The target is a NUDIX hydrolase from Bacteroidota, with this sequence: MYKVFYKDRTVFFVDHDQNLSAEADASVHFFTNRDVLKTSLTNFLSNPALKNLYVVHENIEYVFNEFIKLYKLIEASGGLVKNNNNEFLFIYRREKWDLPKGKLEKTESPEAGAIREVEEECGITELEIKNLIEITYHTYNLKEKDILKRTYWFEMLSKGTKNPKPQTEEEITEAKWINADDLSEVLNNTFPSIIEVLKKANIVKTE

The starting design was a 71-residue minibinder: LLEKIRIYVAAAEQATSLRYLRYLLRVAQQEFPNPPFQRPLERVARKRYTDVDRFRRDLAAAFREVLRLAQ

The binder laid its first two helices around target Phe30, surrounding the ring with Ile7, Tyr8, Tyr20, Tyr23, Leu24 and Val27. In the loop between those helices, Thr16 and Ser17 hydrogen-bonded to target Glu58. Helix 1 also met target Thr32 and Val36, while helix 2 ran past target His16 and Asp17.

Every structure and effect described here came from a computed prediction of the interface, not from measurement. Each design was made by swapping residues in the running best, initially the starting design. Residues belong to the binder unless marked as the target's.

The first design carried p.Tyr20Gln. Tyr20, in helix 2, had rested against target Phe30, His57 and Glu58 and hydrogen-bonded to the backbone of target Val56. The modeled complex suggested that the swap loosened binding, and it was dropped. Gln20 kept only the contact with target Phe30, and the binder shifted, taking Ile7 and Tyr8 off that ring. Glutamine can hydrogen-bond, but it probably lacked the reach and broad face of tyrosine.

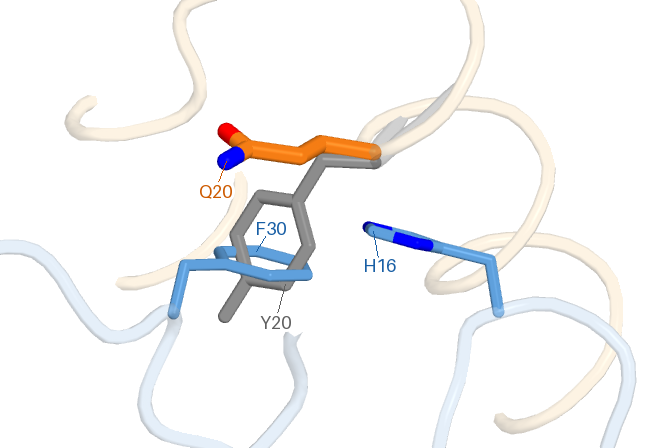
The p.Tyr20Gln swap near target His16 and Phe30, with the old binder laid onto the new pose, the old side chain gray, the new one orange and target residues blue. Here and below, any dashes link polar atoms that lie close in one sampled model; a bond that most other predictions lack is treated as absent in the text.

Next came p.Arg19Pro + p.Gln30Arg, both in helix 2. Arg19 had leaned on target His16, and Gln30 had grazed target Ser21. Under these swaps the interface was predicted to become stronger, making this the running best. Pro19 had no lasting target contact, Arg30 hydrogen-bonded to target Ser21, and Ile7 moved from target Phe30 to target His29. Tyr20 lost its hydrogen bond. Arginine's reach may have helped, but neither swap could be credited alone.

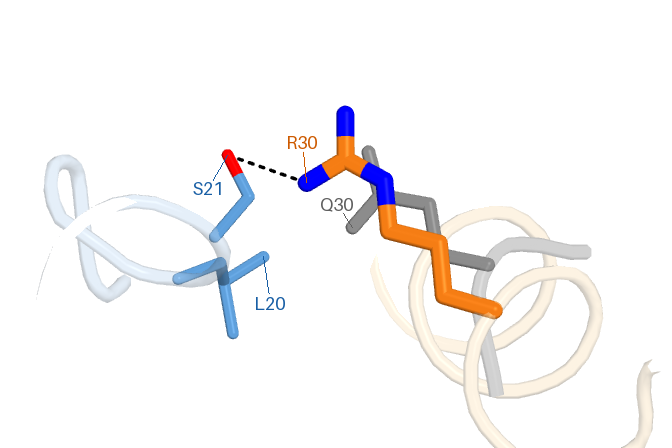
The p.Gln30Arg swap beside target Leu20 and Ser21.

The swap p.Tyr23Leu replaced a helix 2 ring that by then touched target His16, Leu20, Phe30 and Val56 and hydrogen-bonded to the backbone of target Asp17. It was expected to raise affinity and was carried forward. Leu23 sat against target Asp17 and Phe30, and Arg26 gained a salt bridge, a pairing of opposite charges, with that aspartate. A smaller side chain perhaps let the helix settle better against this target loop.

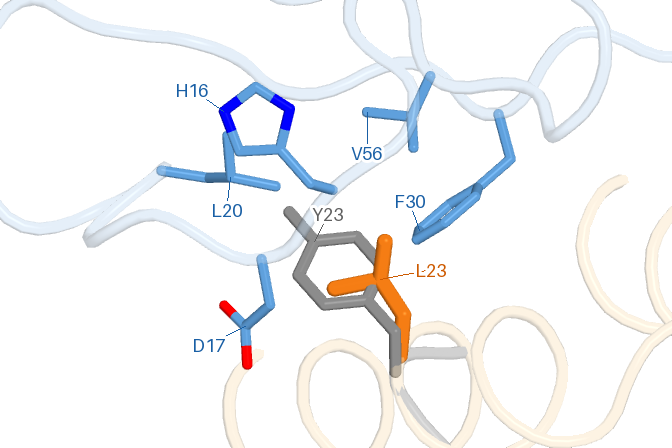
The p.Tyr23Leu swap among target His16, Asp17, Leu20, Phe30 and Val56.

In helix 1, p.Ile7Val + p.Ala10Gly shortened two side chains. Ile7 had contacted target His29 and Val36, and Ala10 target Thr32. The computed result for binding was a large loss relative to the running best, so both swaps were discarded. The binder could no longer be placed reliably, leaving no new contacts to read. Reduced nonpolar surface and glycine's tendency to loosen helices were both plausible causes.

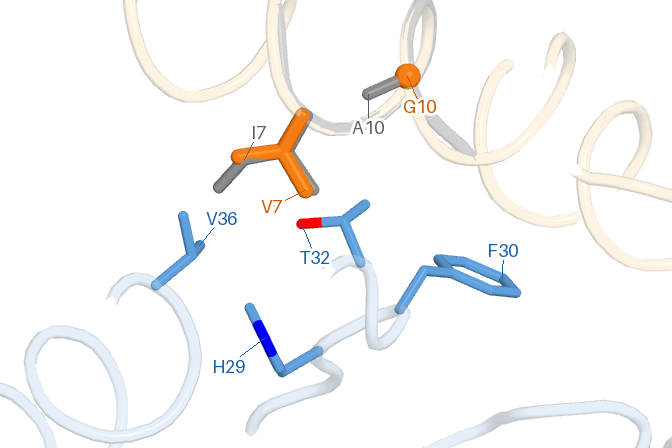
The p.Ile7Val + p.Ala10Gly variant laid onto the earlier pose, with target His29, Phe30, Thr32 and Val36.

Another design combined p.Tyr8Phe + p.Thr16Arg. Tyr8 had lain against target Phe30, while Thr16 held target Glu58 through both backbone and side chain. Introduced into the binder, the pair gave a severely compromised predicted affinity and was set aside. Phe8 still met target Phe30, but in a different pose, where Arg16 formed a salt bridge with target Asp17 and a backbone hydrogen bond with target His16. Losing threonine's hold seemed the likelier cause, though it was not isolated.

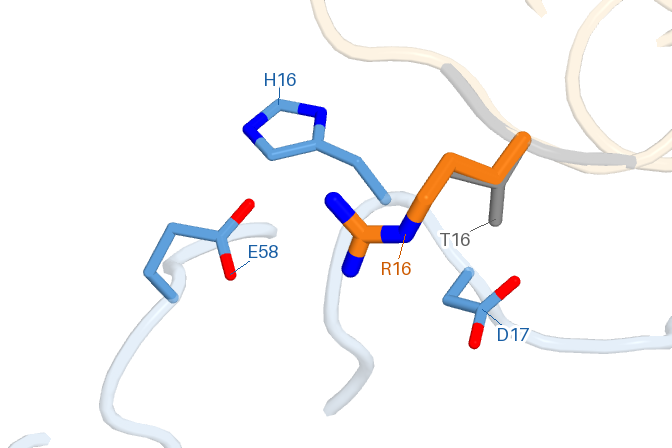
The p.Thr16Arg swap with target His16, Asp17 and Glu58, the old binder laid onto the new pose.

With p.Arg30Thr, the change fell on a helix 2 residue that only brushed target Ser21 in the running best. The model suggested much looser binding, and the swap was not kept. No dependable pose emerged. So light a contact hardly explained the loss; threonine branches next to the backbone and may have disturbed the helix itself.

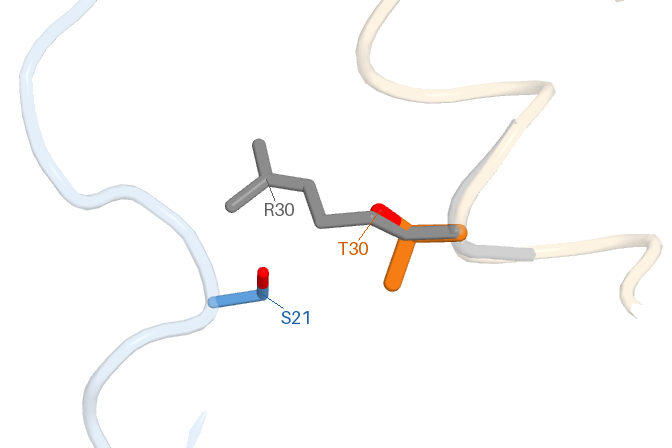
The p.Arg30Thr variant laid onto the earlier pose, beside target Ser21.

The design p.Arg30Gln + p.Ala60Thr changed the same arginine along with a helix 4 alanine that had no regular target contact. The predicted interface became neither clearly stronger nor weaker, and the running best stood. Gln30 hydrogen-bonded to target Ser21, while Thr60 stayed out of the interface. Position 30 apparently did not need a positive charge, since both long, polar, helix-friendly residues served.

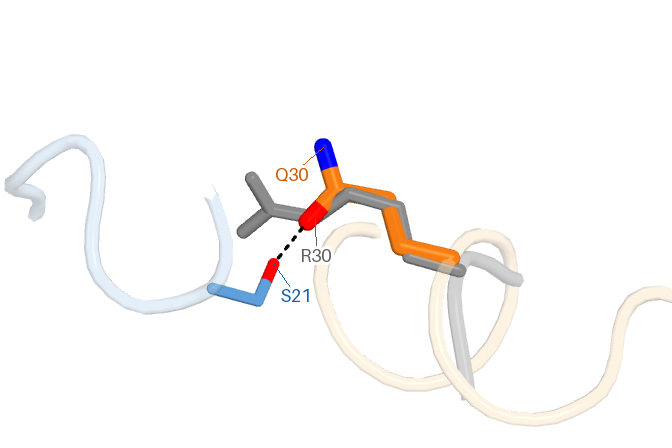
The p.Arg30Gln swap beside target Ser21.

Then came p.Ala15Tyr + p.Val27Pro. Ala15, in the loop, had just reached target Glu58, and Val27, in helix 2, had pressed on target Phe30. These swaps were expected to lower affinity sharply and were dropped. The binder's position became uncertain. Proline lacks the backbone hydrogen needed within a helix, and tyrosine may have crowded the loop, so either could have been responsible.

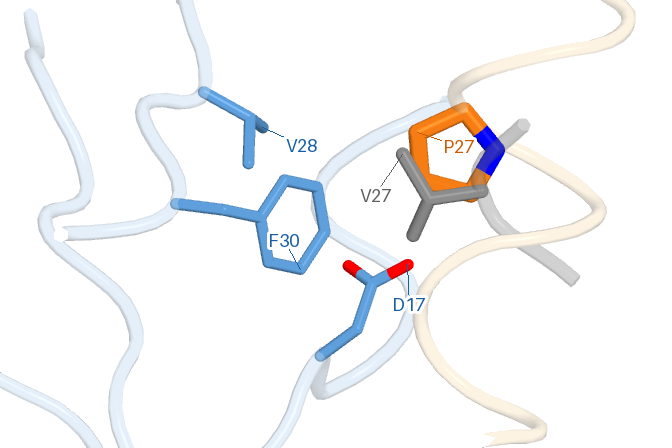
The p.Val27Pro swap near target Asp17, Val28 and Phe30.

In p.Ala15Glu + p.Tyr20Leu, that loop alanine changed together with the tyrosine then covering target Phe30, Val56, His57 and Glu58. Predicted binding showed a heavy loss against the running best, which stayed in place. There was no trustworthy pose to inspect. Glu15 may have repelled target Glu58, and leucine could supply neither tyrosine's flat ring nor its hydroxyl.

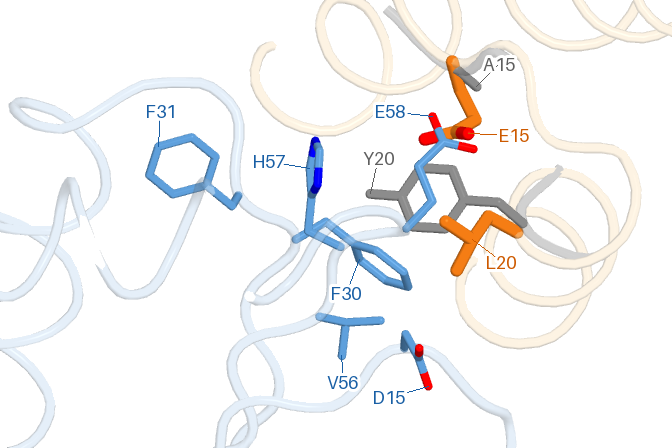
The p.Ala15Glu + p.Tyr20Leu variant laid onto the earlier pose, with target residues including Phe30, Val56, His57 and Glu58.

The pair p.Ala10Lys + p.Thr16Arg put long, positive side chains where alanine had met target Thr32 and threonine had bonded to target Glu58. It gave a greatly compromised computed affinity and was rejected. Lys10 found no stable partner, and Arg16 again turned to target His16 and Asp17 in a different pose. Both designs containing Arg16 thus suggested that its salt bridge was a poor exchange for threonine's hydrogen bonds, although each carried a second swap.

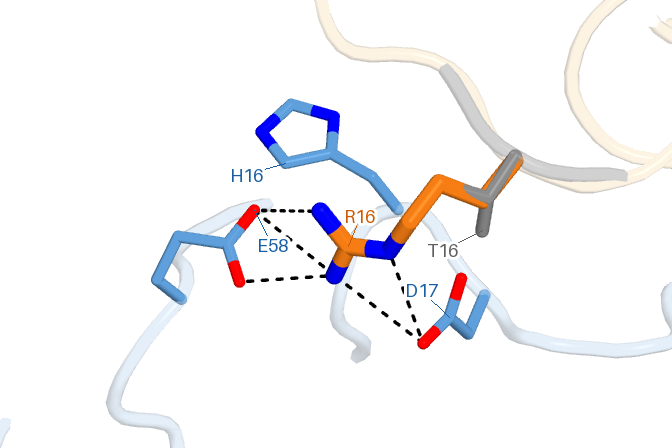
The p.Thr16Arg swap near target His16, Asp17 and Glu58, with the old binder superimposed on the new pose.

The single swap p.Pro19Arg restored the starting residue where proline made no consistent target contact. The modeled complex suggested essentially unchanged binding, so Pro19 stayed. Arg19 skimmed target His16, Ile7 returned to target Phe30, and Tyr20 regained its bond to the backbone of target Val56. Leu23 traded target Phe30 for target His16. Position 19 itself seemed to contribute little.

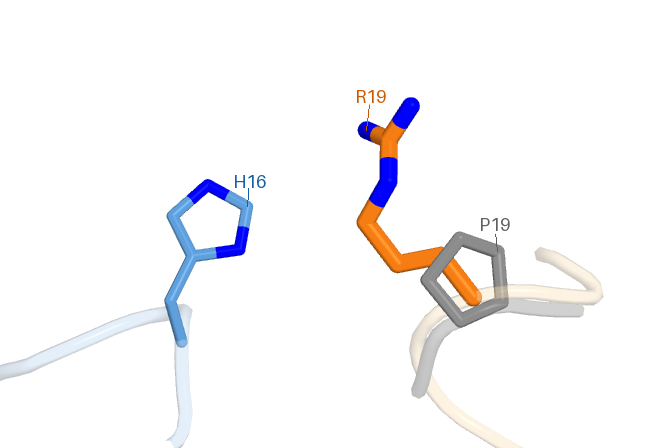
The p.Pro19Arg swap beside target His16.

That swap reappeared in p.Pro19Arg + p.Leu24Ile, which also altered a helix 2 leucine lying on target Phe30. Under the pair, the interface was predicted to strengthen, and this became the running best. Ile24 still lay on that ring, Arg19 and Leu23 reached target His16, and Tyr20 exchanged its packing against target Val56 for a hydrogen bond to that residue's backbone. Because Arg19 alone had been neutral, the gain pointed to isoleucine, at least alongside Arg19. Its shape may have fitted the ring better, though the contacts did not show how.

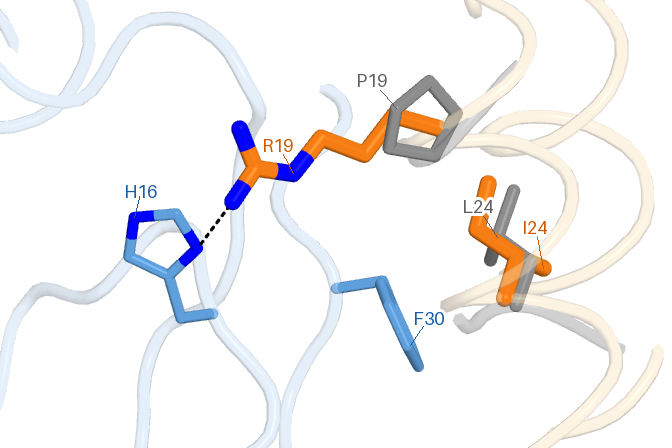
The p.Pro19Arg + p.Leu24Ile swaps with target His16 and Phe30.

Back in the loop, p.Ala15Val enlarged the alanine that lightly touched target Glu58. It was expected to lower affinity greatly and was discarded. Val15 made the same faint contact, but Gln14 lost its hydrogen bond to the backbone of target Thr32, and Leu23 came off target Val56. Extra bulk here probably disturbed the seating of other residues.

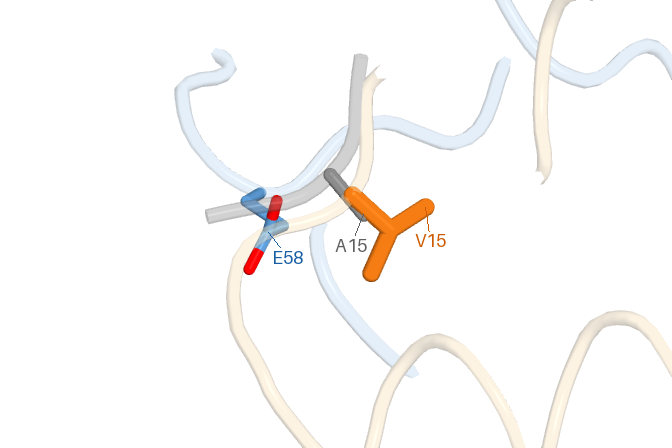
The p.Ala15Val swap beside target Glu58.

The design p.Arg19Lys + p.Leu23Glu replaced an arginine grazing target His16 and a leucine touching target His16, Asp17, Phe30 and Val56. The computed result for binding was rough parity with the running best, which was retained. Lys19 had no steady partner. Glu23 met target His16 and hydrogen-bonded to the backbone of target Asp17, close to that residue's like charge. The new bond, with added packing by Tyr20 and Val27, may have offset the repulsion and lost nonpolar contact.

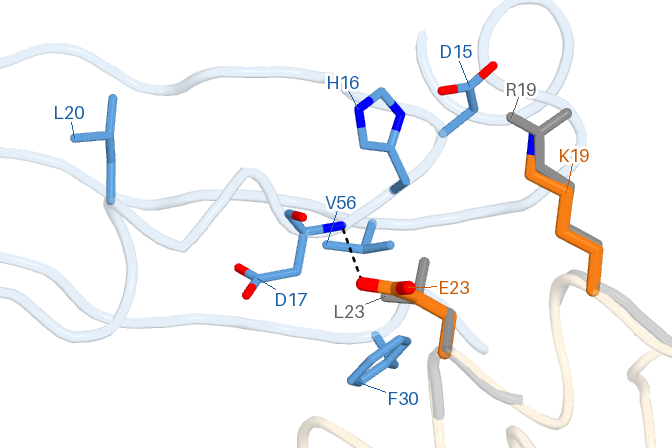
The p.Arg19Lys + p.Leu23Glu swaps with target residues including His16, Asp17, Phe30 and Val56.

Two loop neighbors changed in p.Ala15Asn + p.Thr16Tyr. Ala15 had brushed target Glu58, and Thr16 had hydrogen-bonded to it. Together the swaps left predicted affinity badly compromised, and neither was kept. Asn15 made no lasting contact, Tyr16 bonded to target Thr32, and the binder shifted, pulling Ile7 and Ala10 from their previous partners. The original loop probably helped position helix 1 as well.

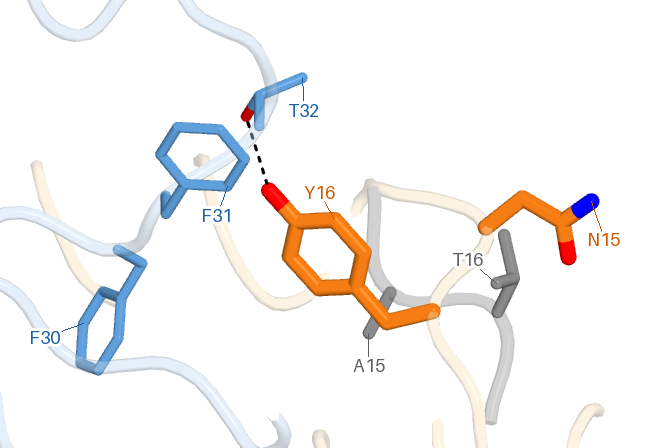
The p.Ala15Asn + p.Thr16Tyr swaps near target Phe30, Phe31 and Thr32, the old binder laid onto the new pose.

With p.Thr16Arg + p.Tyr20Glu, two partners of target Glu58 were replaced, the tyrosine having also contacted target Phe30, Val56 and His57. The modeled complex suggested far looser binding, and the design was dropped. In a shifted pose, Arg16 held nothing consistently, and Glu20 sat close to target Glu58. Charge repulsion likely compounded the loss of hydrogen bonds and aromatic packing.

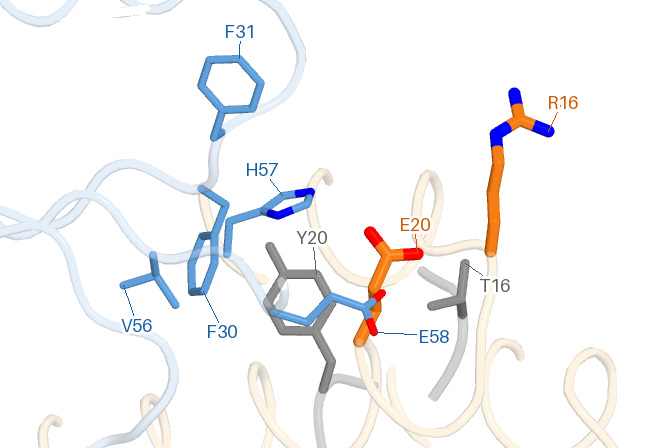
The p.Thr16Arg + p.Tyr20Glu swaps with target Phe30, Phe31, Val56, His57 and Glu58.

In helix 1, p.Ala11Asn changed a residue in glancing contact with target Phe30 and Thr32. Under this swap the predicted interface became much weaker, so alanine stayed. Asn11 pressed on target Phe30 and hydrogen-bonded to the backbone of target Phe31, and Arg19 gained a salt bridge with target Asp15. However, Ile7 left target His29, and target Thr32 lost its packing with Ala10 and its bond with Gln14. The larger side chain seemingly made its own contacts at its neighbors' expense.

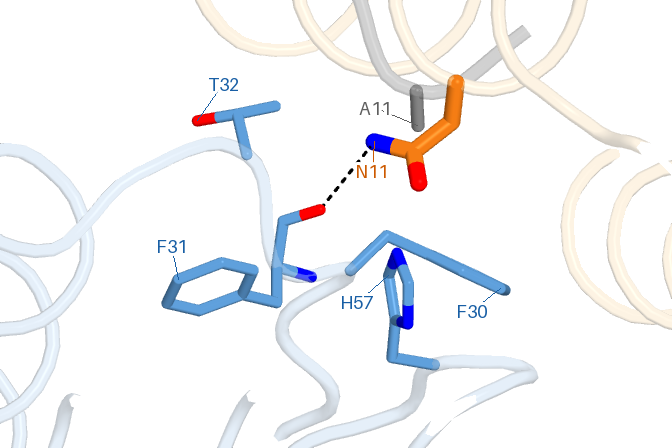
The p.Ala11Asn swap among target Phe30, Phe31, Thr32 and His57.

The swap p.Ala15Leu again replaced the loop alanine at the edge of target Glu58. It was expected to reduce affinity steeply and was not adopted. Leu15 had no persistent target contact, Ala10 and Gln14 lost interactions with target Thr32, and the Ser17 backbone released target Glu58. As with valine, the likely problem was too much bulk for this loop.

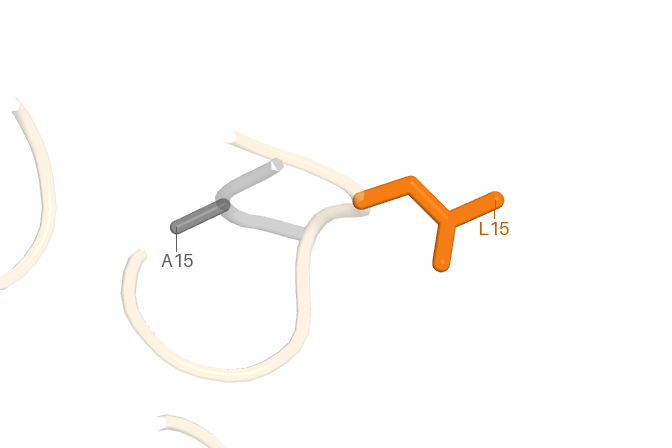
The p.Ala15Leu swap, with the old binder laid onto the new pose and no target residue near enough to draw.

The overall best design carried p.Tyr23Leu + p.Leu24Ile + p.Gln30Arg, with position 19 back at its original arginine. It was predicted to bind far better than the start, through a confidently modeled interface.

Its sequence was: LLEKIRIYVAAAEQATSLRYLRLILRVAQREFPNPPFQRPLERVARKRYTDVDRFRRDLAAAFREVLRLAQ

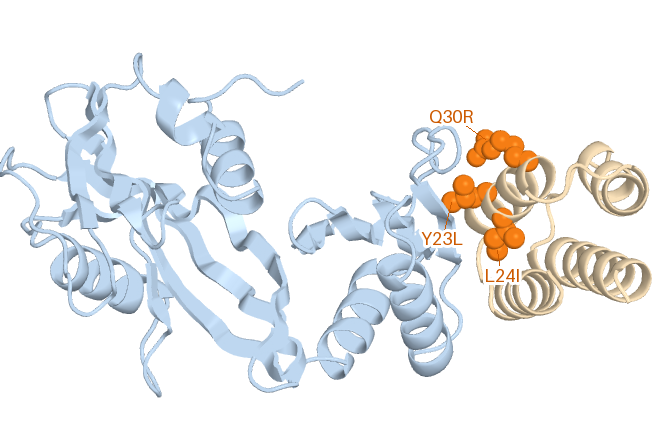
The whole final complex, with the target pale blue, the binder pale orange and the side chains that differ from the start as orange spheres.

Against this target, the predictions favored a binder that surrounds target Phe30 with aromatic and aliphatic side chains: Tyr8, Tyr20, Leu23, Ile24 and Val27. Position 20 did best as tyrosine, offering both a broad ring and a hydrogen bond to the backbone of target Val56. Position 24 preferred isoleucine to leucine, while position 23 preferred leucine to tyrosine and tolerated glutamate alongside Lys19. Around that center, the favored arrangement had the small hydroxyl-bearing Thr16 and Ser17 holding target Glu58, nonpolar Ile7 on target His29 and Val36, and Ala10 and Gln14 on target Thr32. Arg26 paired with target Asp17, and a long polar residue at position 30 reached target Ser21.

The predictions also favored keeping alanine at positions 11 and 15, where slight contact did not mean spare room. They argued against threonine at 30 and, on the less certain evidence of paired swaps, against bulky residues at 16, acidic residues near target Glu58, trimming positions 7 and 10, and proline at 27.